# Mutating a minibinder against a PIN family toxin

Our target was the putative toxin-antitoxin system toxin component, PIN family, from Poribacteria bacterium, possibly a single domain of it.

Target sequence: MPLRTCAMRNRSRIYRATLDTNVFLRSLLSLSGINARAVDLWKDESFILVLSDEIIDEITDVLFRPNLMNLGAYTSSDVQTLIELIYEDAIIVESRNDFQLCRDPNDDKFINCAIVGRVHYLTSGDKDFLEDEALKKALYEYGITVLSASDFVAQIEKSIILENDEK

Starting binder: MTAKLRKNLRKFKQLYKQAIYELSLNGEVSDETYSKVKNYYEEQLKESKEDREARESLNSLFERLEEKIREVRESQ

Predicted complex (target, then binder):
């Protein structure tokens, strides 16, 4: 019998991913870091970003916190530009709470978004996420690989290199 | 580019992203989504006859969609 599911995913060459809130925050705090590179890959259309309204609300809430804005690395205008771009260019799926797998229930919105959006990758900067083997195993059954921001960037950049070599 | 044309280009880009998402999920774009993209593209080309930047943006997005469709078909 053919290997329908695995082969079809590999041949799509159009990756889907959910990024956690910390990736967006750190992308604004340091324009030359790995998190900024992940966001730039999205802006370059190297993958499809999938979020939910609940996640966008968290991103907005975190980025407008006075203690973070007072660091001076980004302005309210920078946040507004990012949020507008998200609404223009990201795929926004229904906020669901069908799955409660995270130690911190506030983080369940990310796994629900990733499952509903049928993403390949869920990218997190959270050590608790990255080291939770039971969570990663459960998500892998949905075809979702949990990656650090650096491993995610490496994966997407590898796919770009392979695509260019085939041309 | 006028504010109206800029708003309409944003709408086209949202339709484009929906088409790319369907392509990534299913290996094809549904007839409904493709028709929406194509009809909106053709309508916006008519409305932007005098705006070279708007026309180039529309053409770039539509050609990118067509290219991705071909690439996915060839990879299957």
């Amino acid at each position: 019998m053919p290997l329908r599911t695995c082969a079809m995913r590999n041949r799509s060459r159009i990756y889907r991913a959910t990024l956690d809130t910390n990736v967006f925050l750190r992308s604004l705090l340091s324009l030359s870091g790995i998190n900024a590179r992940a966001v730039d890959l999205w802006k370059d259309e190297s993958f499809i970003l999938v979020l939910s309204d609940e996640i966008i609300d968290e991103i907005t809430d975190v980025l407008f916190r006075p203690n973070l804005m007072n660091l001076g690395a980004y302005t309210s205008s920078d946040v507004q530009t990012l949020i507008e771009l998200i609404y223009e260019d990201a795929i926004i799926v229904e906020s669901r709470n069908d799955f409660q797998l995270c130690r911190d229930p506030n983080d369940d919105k990310f796994i629900n978004c990733a499952i509903v959006g049928r993403v390949h990758y869920l990218t997190s900067g959270d050590k608790d996420f990255l080291e939770d083997e039971a969570l990663k195993k459960a998500l892998y059954e949905y075809g979702i690989t949990v990656l650090s921001a650096s491993d995610f960037v490496a994966q997407i950049e590898k796919s770009i290199i392979l695509e260019n070599d085939e041309k | 580019m006028t504010a109206k044309l800029r708003k309409n280009l944003r709408k086209f880009k949202q339709l484009y992203k929906q088409a790319i998402y369907e392509l990534s999920l299913n290996g094809e774009v549904s007839d409904e989504t493709y028709s929406k993209v194509k009809n909106y593209y053709e309508e916006q080309l008519k409305e932007s006859k005098e705006d070279r930047e708007a026309r180039e943006s529309l053409n770039s997005l539509f050609e990118r969609l067509e290219e991705k469709i071909r690439e996915v078909r060839e990879s299957q």

Every structure and binding effect that follows came from computation rather than experiment.

## 1. Y16H + S24D

We began in binder helix 1 with Y16H + S24D, which was predicted to be severely damaging. In the starting design, our first reference, Tyr16 hydrogen-bonded to target Glu45, while Ser24 nestled against target Ile14 and Arg16, bonding to that arginine through both backbone and side chain.

The mutant could not be placed reliably. An aspartate might seem a natural partner for arginine, but burying its charge beside isoleucine may have been costly. The histidine could also have contributed.

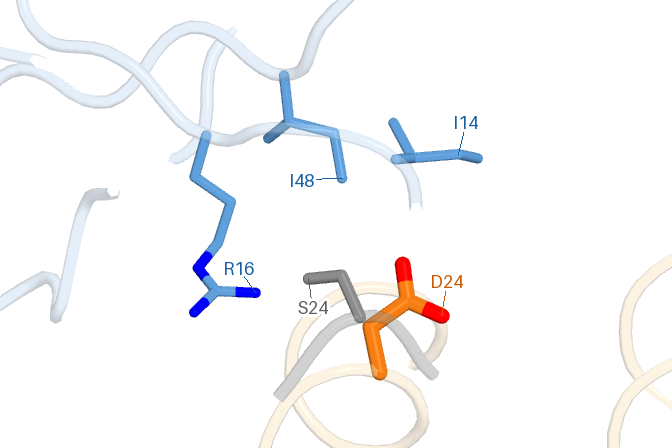
S24D beside target Ile14, Arg16 and Ile48, with the old side chain in gray, the new one in orange and the target's residues in blue. Dashes in these pictures mark polar contacts in a single prediction; the discussion ignores those that don't recur across predictions.

## 2. K17M + E56D

With K17M + E56D, predicted affinity rose, and this design became the reference. In helix 1, Met17 rested against target Asp89, as the lysine had. Position 56, in helix 3, had no lasting contact with the target before or after.

Methionine may have suited the nearby hydrophobic surface around target Ile48 and Ile91, although neither mutation was tested alone.

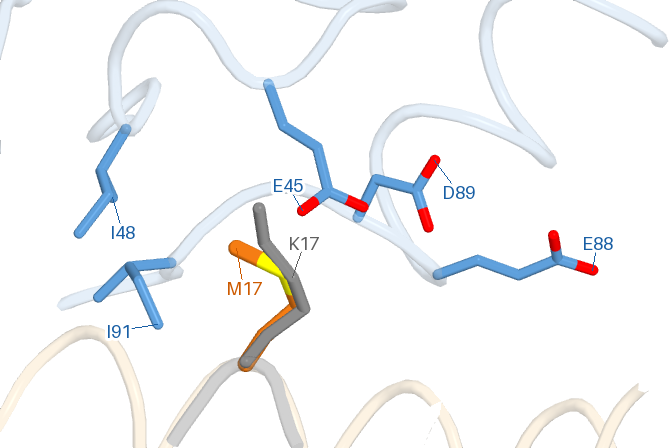
K17M among target Glu45, Ile48, Glu88, Asp89 and Ile91.

## 3. K13N + S24E

K13N + S24E was far inferior by the score. In the reference, binder Lys13 formed a salt bridge with target Asp89, and Ser24 lay against target Ile14 and Arg16. The mutant gave no trustworthy binding pose. Asparagine removed a complementary charge and glutamate brought bulk and charge to the serine's site, so either could have been responsible.

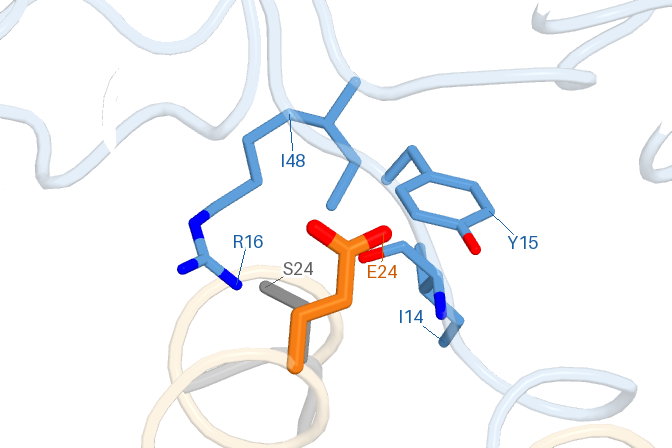
S24E overlaid on the earlier design's pose, with target Ile14, Tyr15, Arg16 and Ile48.

## 4. Y16K + L25W

For Y16K + L25W, the predicted effect was strongly negative. Binder Lys16 replaced the tyrosine's hydrogen bond and packing against target Glu45 with a salt bridge. Trp25 leaned on target Arg16 and Arg118, as leucine had. Elsewhere, binder Lys13 moved its salt bridge from target Asp89 to Glu88, and binder Val72 met target Ile14.

These contacts did not explain the loss. The tryptophan's bulk was one possible cause, but it was never isolated.

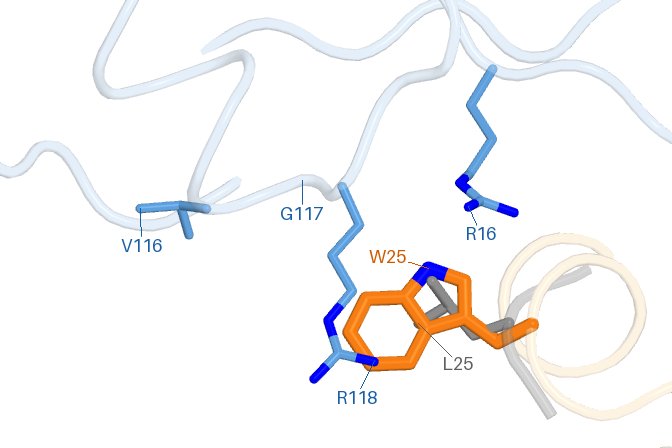
L25W next to target Arg16, Val116, Gly117 and Arg118.

## 5. K38R

K38R was predicted to be tolerated, with no clear gain, and was not kept. Neither residue at this helix 2 position engaged the target steadily, so a swap that preserved the charge presumably had little to alter.

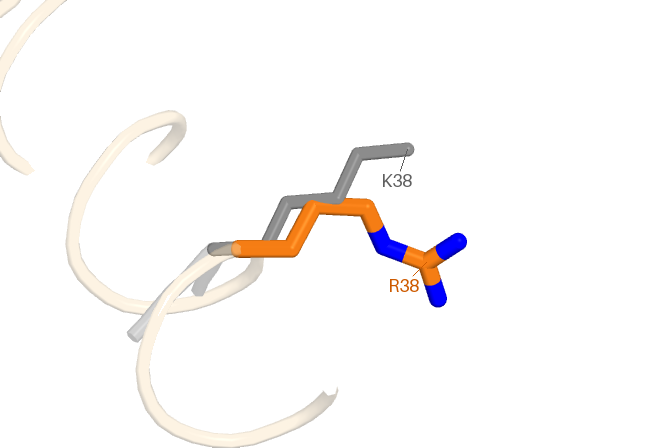
K38R, with no target residue near enough to be drawn.

## 6. S24P

S24P was predicted to impair binding severely, and here we could attribute the result to one mutation. The serine had packed against target Ile14 and Arg16 and hydrogen-bonded to the latter. With proline, no dependable complex emerged.

Proline lacks both a hydroxyl and a backbone amide hydrogen, so it probably cost hydrogen bonding and distorted helix 1 as well. Every design that replaced Ser24 had fared much worse.

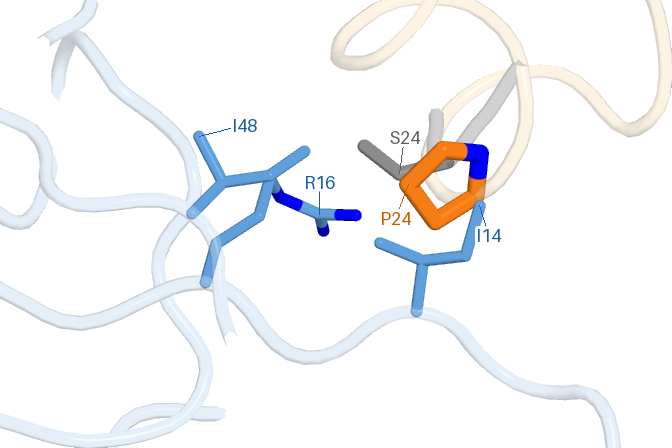
S24P superimposed on the earlier design's pose, with target Ile14, Arg16 and Ile48.

## 7. I20M

I20M left predicted affinity about level, and the reference stood. Binder Ile20 had sat against target Ile14 and Ile48, whereas methionine only grazed them. Meanwhile, binder Met17 reached target Ile48, and Ser24 gained a hydrogen bond to the backbone of target Ile14. Those gains may have offset the looser packing.

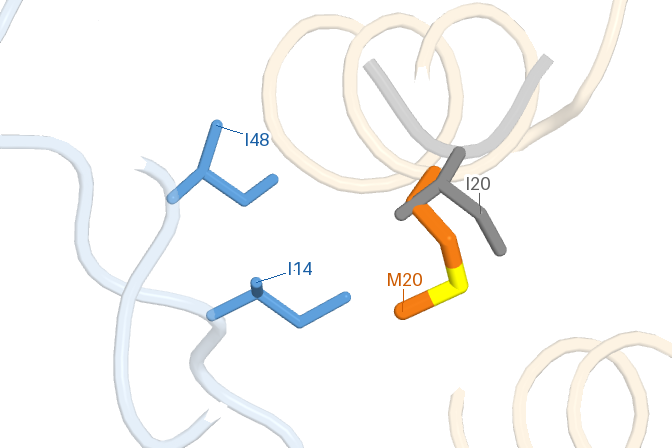
I20M facing target Ile14 and Ile48.

## 8. Y16R

Y16R was predicted to be advantageous and joined K17M + E56D in the reference. Where tyrosine had touched and hydrogen-bonded to target Glu45, the binder's new arginine formed a salt bridge. Binder Lys68 also gained a hydrogen bond to that glutamate's backbone, and Lys13 switched from target Asp89 to Glu88.

A long, positive side chain plausibly suited this acidic spot. Recall, though, that design 4 also bridged to Glu45 and shifted Lys13. Either arginine's reach and geometry mattered beyond its charge, or Trp25 had masked a benefit there.

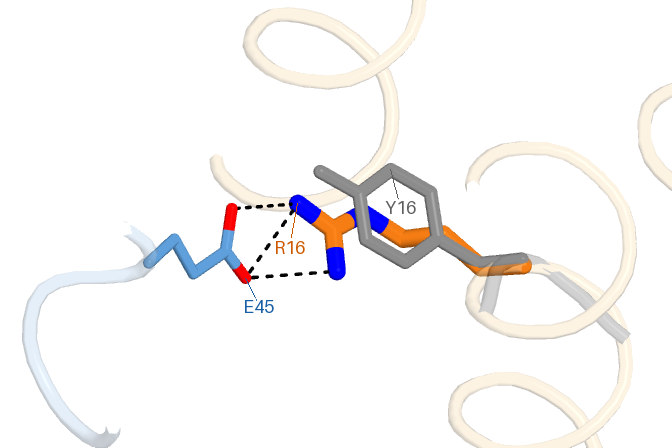
Y16R beside target Glu45.

## 9. Q18L

The predicted effect of Q18L was neutral, so it was left behind. Both glutamine and leucine, in helix 1, merely brushed target Ile91. Binder Lys68 and Glu71 gained salt bridges to target Glu45 and Lys167, respectively, and Ser24 bonded to the backbone of target Ile14. As you can see, extra contacts in a model did not guarantee a better design.

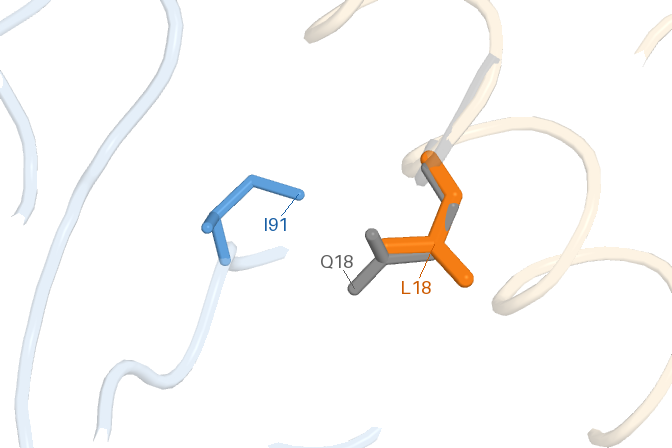
Q18L near target Ile91.

## 10. M17K + L23D

Predicted affinity fell sharply with M17K + L23D. Binder Met17 had lain against target Ile48 and Asp89. The restored lysine kept Asp89, traded Ile48 for Ile91 and formed a salt bridge with target Glu45. Binder Leu23 had covered target Ile14, but aspartate found no stable partner.

The binder also shifted, and its Ser24 and Val72 lost their hold on target Ile14. This suggested that a charge was unwelcome in that hydrophobic cluster, though losing Met17 could have shared the blame.

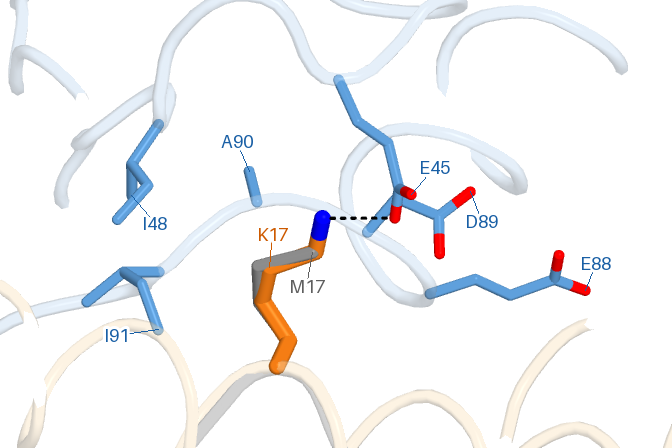
M17K with target Glu45, Ile48, Glu88, Asp89, Ala90 and Ile91.

## 11. R64K

R64K, in helix 3, was neither superior nor inferior by the score and was not adopted. The arginine's salt bridge to target Glu45 gave way to a glancing contact from lysine. That bridge seemed dispensable, perhaps because binder Arg16 already paired with the same glutamate.

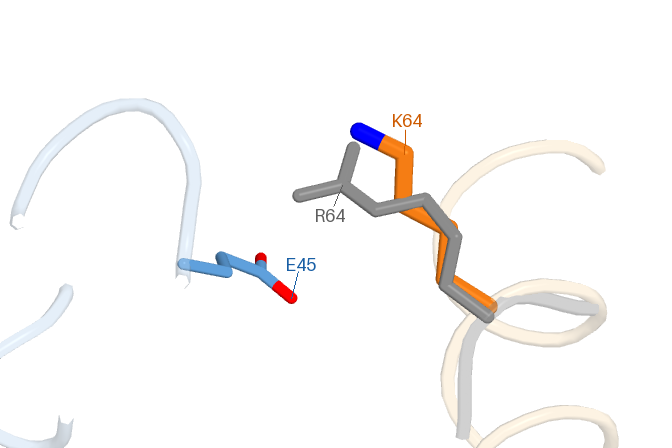
R64K near target Glu45.

## 12. R64E

At the same position, R64E was predicted to impair binding. The salt bridge was replaced by a negative charge close to target Glu45, and binder Lys68 lost its packing and its bond to that residue's backbone. Since lysine had been tolerated without the bridge, repulsion and the disturbance of Lys68 were the likelier causes.

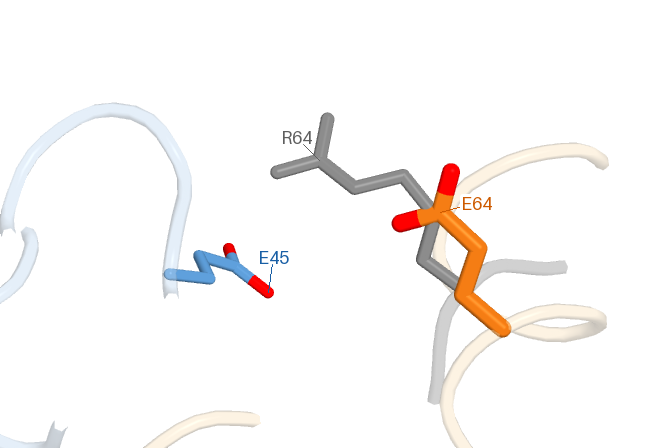
R64E beside target Glu45.

## 13. Q18E

Q18E made no appreciable difference to predicted binding, and the reference remained. Glutamate skimmed target Ile91 just as glutamine had. Position 18 had now accepted both a hydrophobic and an acidic replacement, consistent with a place at the rim of the interface.

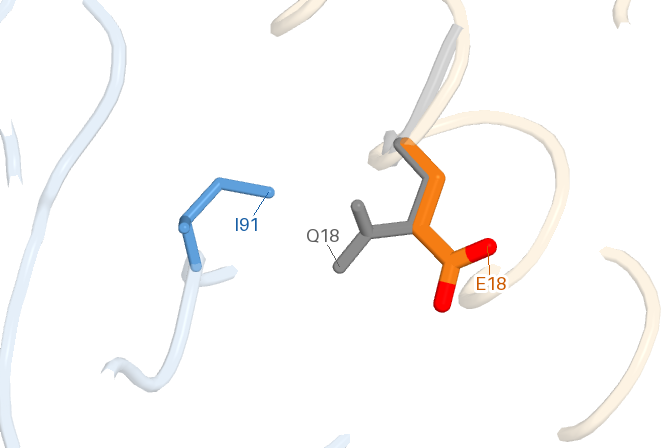
Q18E alongside target Ile91.

## 14. K68Q + V72A

K68Q + V72A was predicted to be highly damaging. Binder Lys68 had pressed against target Glu45 and hydrogen-bonded to its backbone, while glutamine hardly reached it. Shortening binder Val72 to alanine removed its contact with target Ile14. Helix 3 thus appeared to give real support at the interface, although we could not separate the two losses.

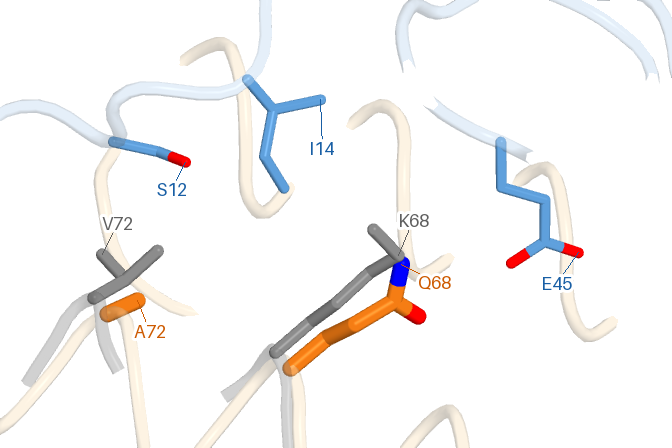
K68Q + V72A with target Ser12, Ile14 and Glu45.

## 15. Y34F + E71R

Y34F + E71R was predicted to be tolerated, but brought no advantage and was not retained. Position 34, in helix 2, made no sustained target contact either way. Binder Glu71 had only lightly touched target Ser12 and Lys167, whereas arginine settled against target Glu163 in a salt bridge. Competition from water may have left that ion pair with little net value.

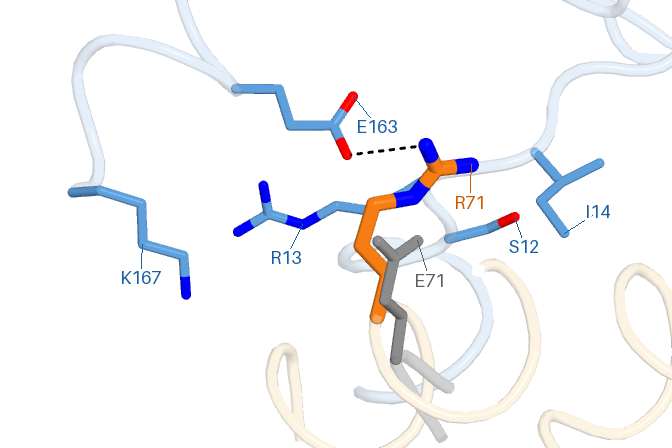
E71R among target Ser12, Arg13, Ile14, Glu163 and Lys167.

## What this target wants from a binder

The best overall was design 8, carrying Y16R + K17M + E56D, and its predicted binding was far better than that of the start, with a confidently modelled interface.

Final binder: MTAKLRKNLRKFKQLRMQAIYELSLNGEVSDETYSKVKNYYEEQLKESKEDREARDSLNSLFERLEEKIREVRESQ

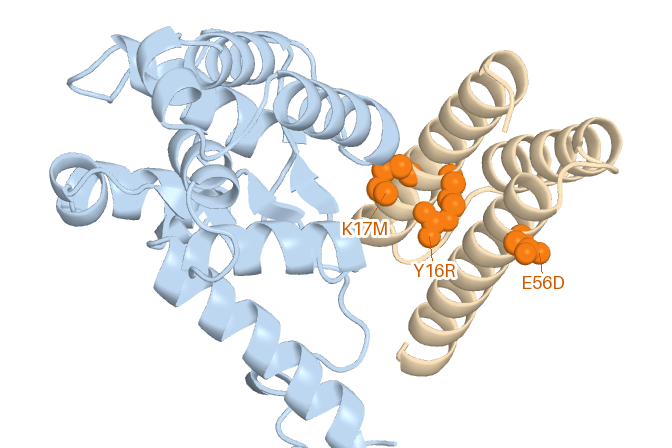
The whole final complex, with the target in pale blue, the binder in pale orange and the side chains that differ from the start as orange spheres.

So what did the predictions favor? First, they favored hydrophobic cover for target Ile14 and Ile48, supplied by binder Met17, Ile20, Leu23 and Val72. Beside that patch belonged the small, polar Ser24, hydrogen-bonded to target Arg16. Binder Tyr21 and Leu25 also lay against this arginine, although neither was tested alone.

Second, they favored positive side chains opposite the target's acids. Binder Arg16, Arg64 and Lys68 gathered around target Glu45, while binder Arg10 and Lys13 paired with target Glu88. Arginine was preferred to tyrosine at binder position 16, and either arginine or lysine served at 64. Binder positions 18, 34, 38 and 71 accepted the changes tried.

The predictions argued most directly against proline at binder position 24 and a negative charge at 64. Paired mutations also cast suspicion on acidic residues at 23 or 24, tryptophan at 25, and trimming 68 and 72 together.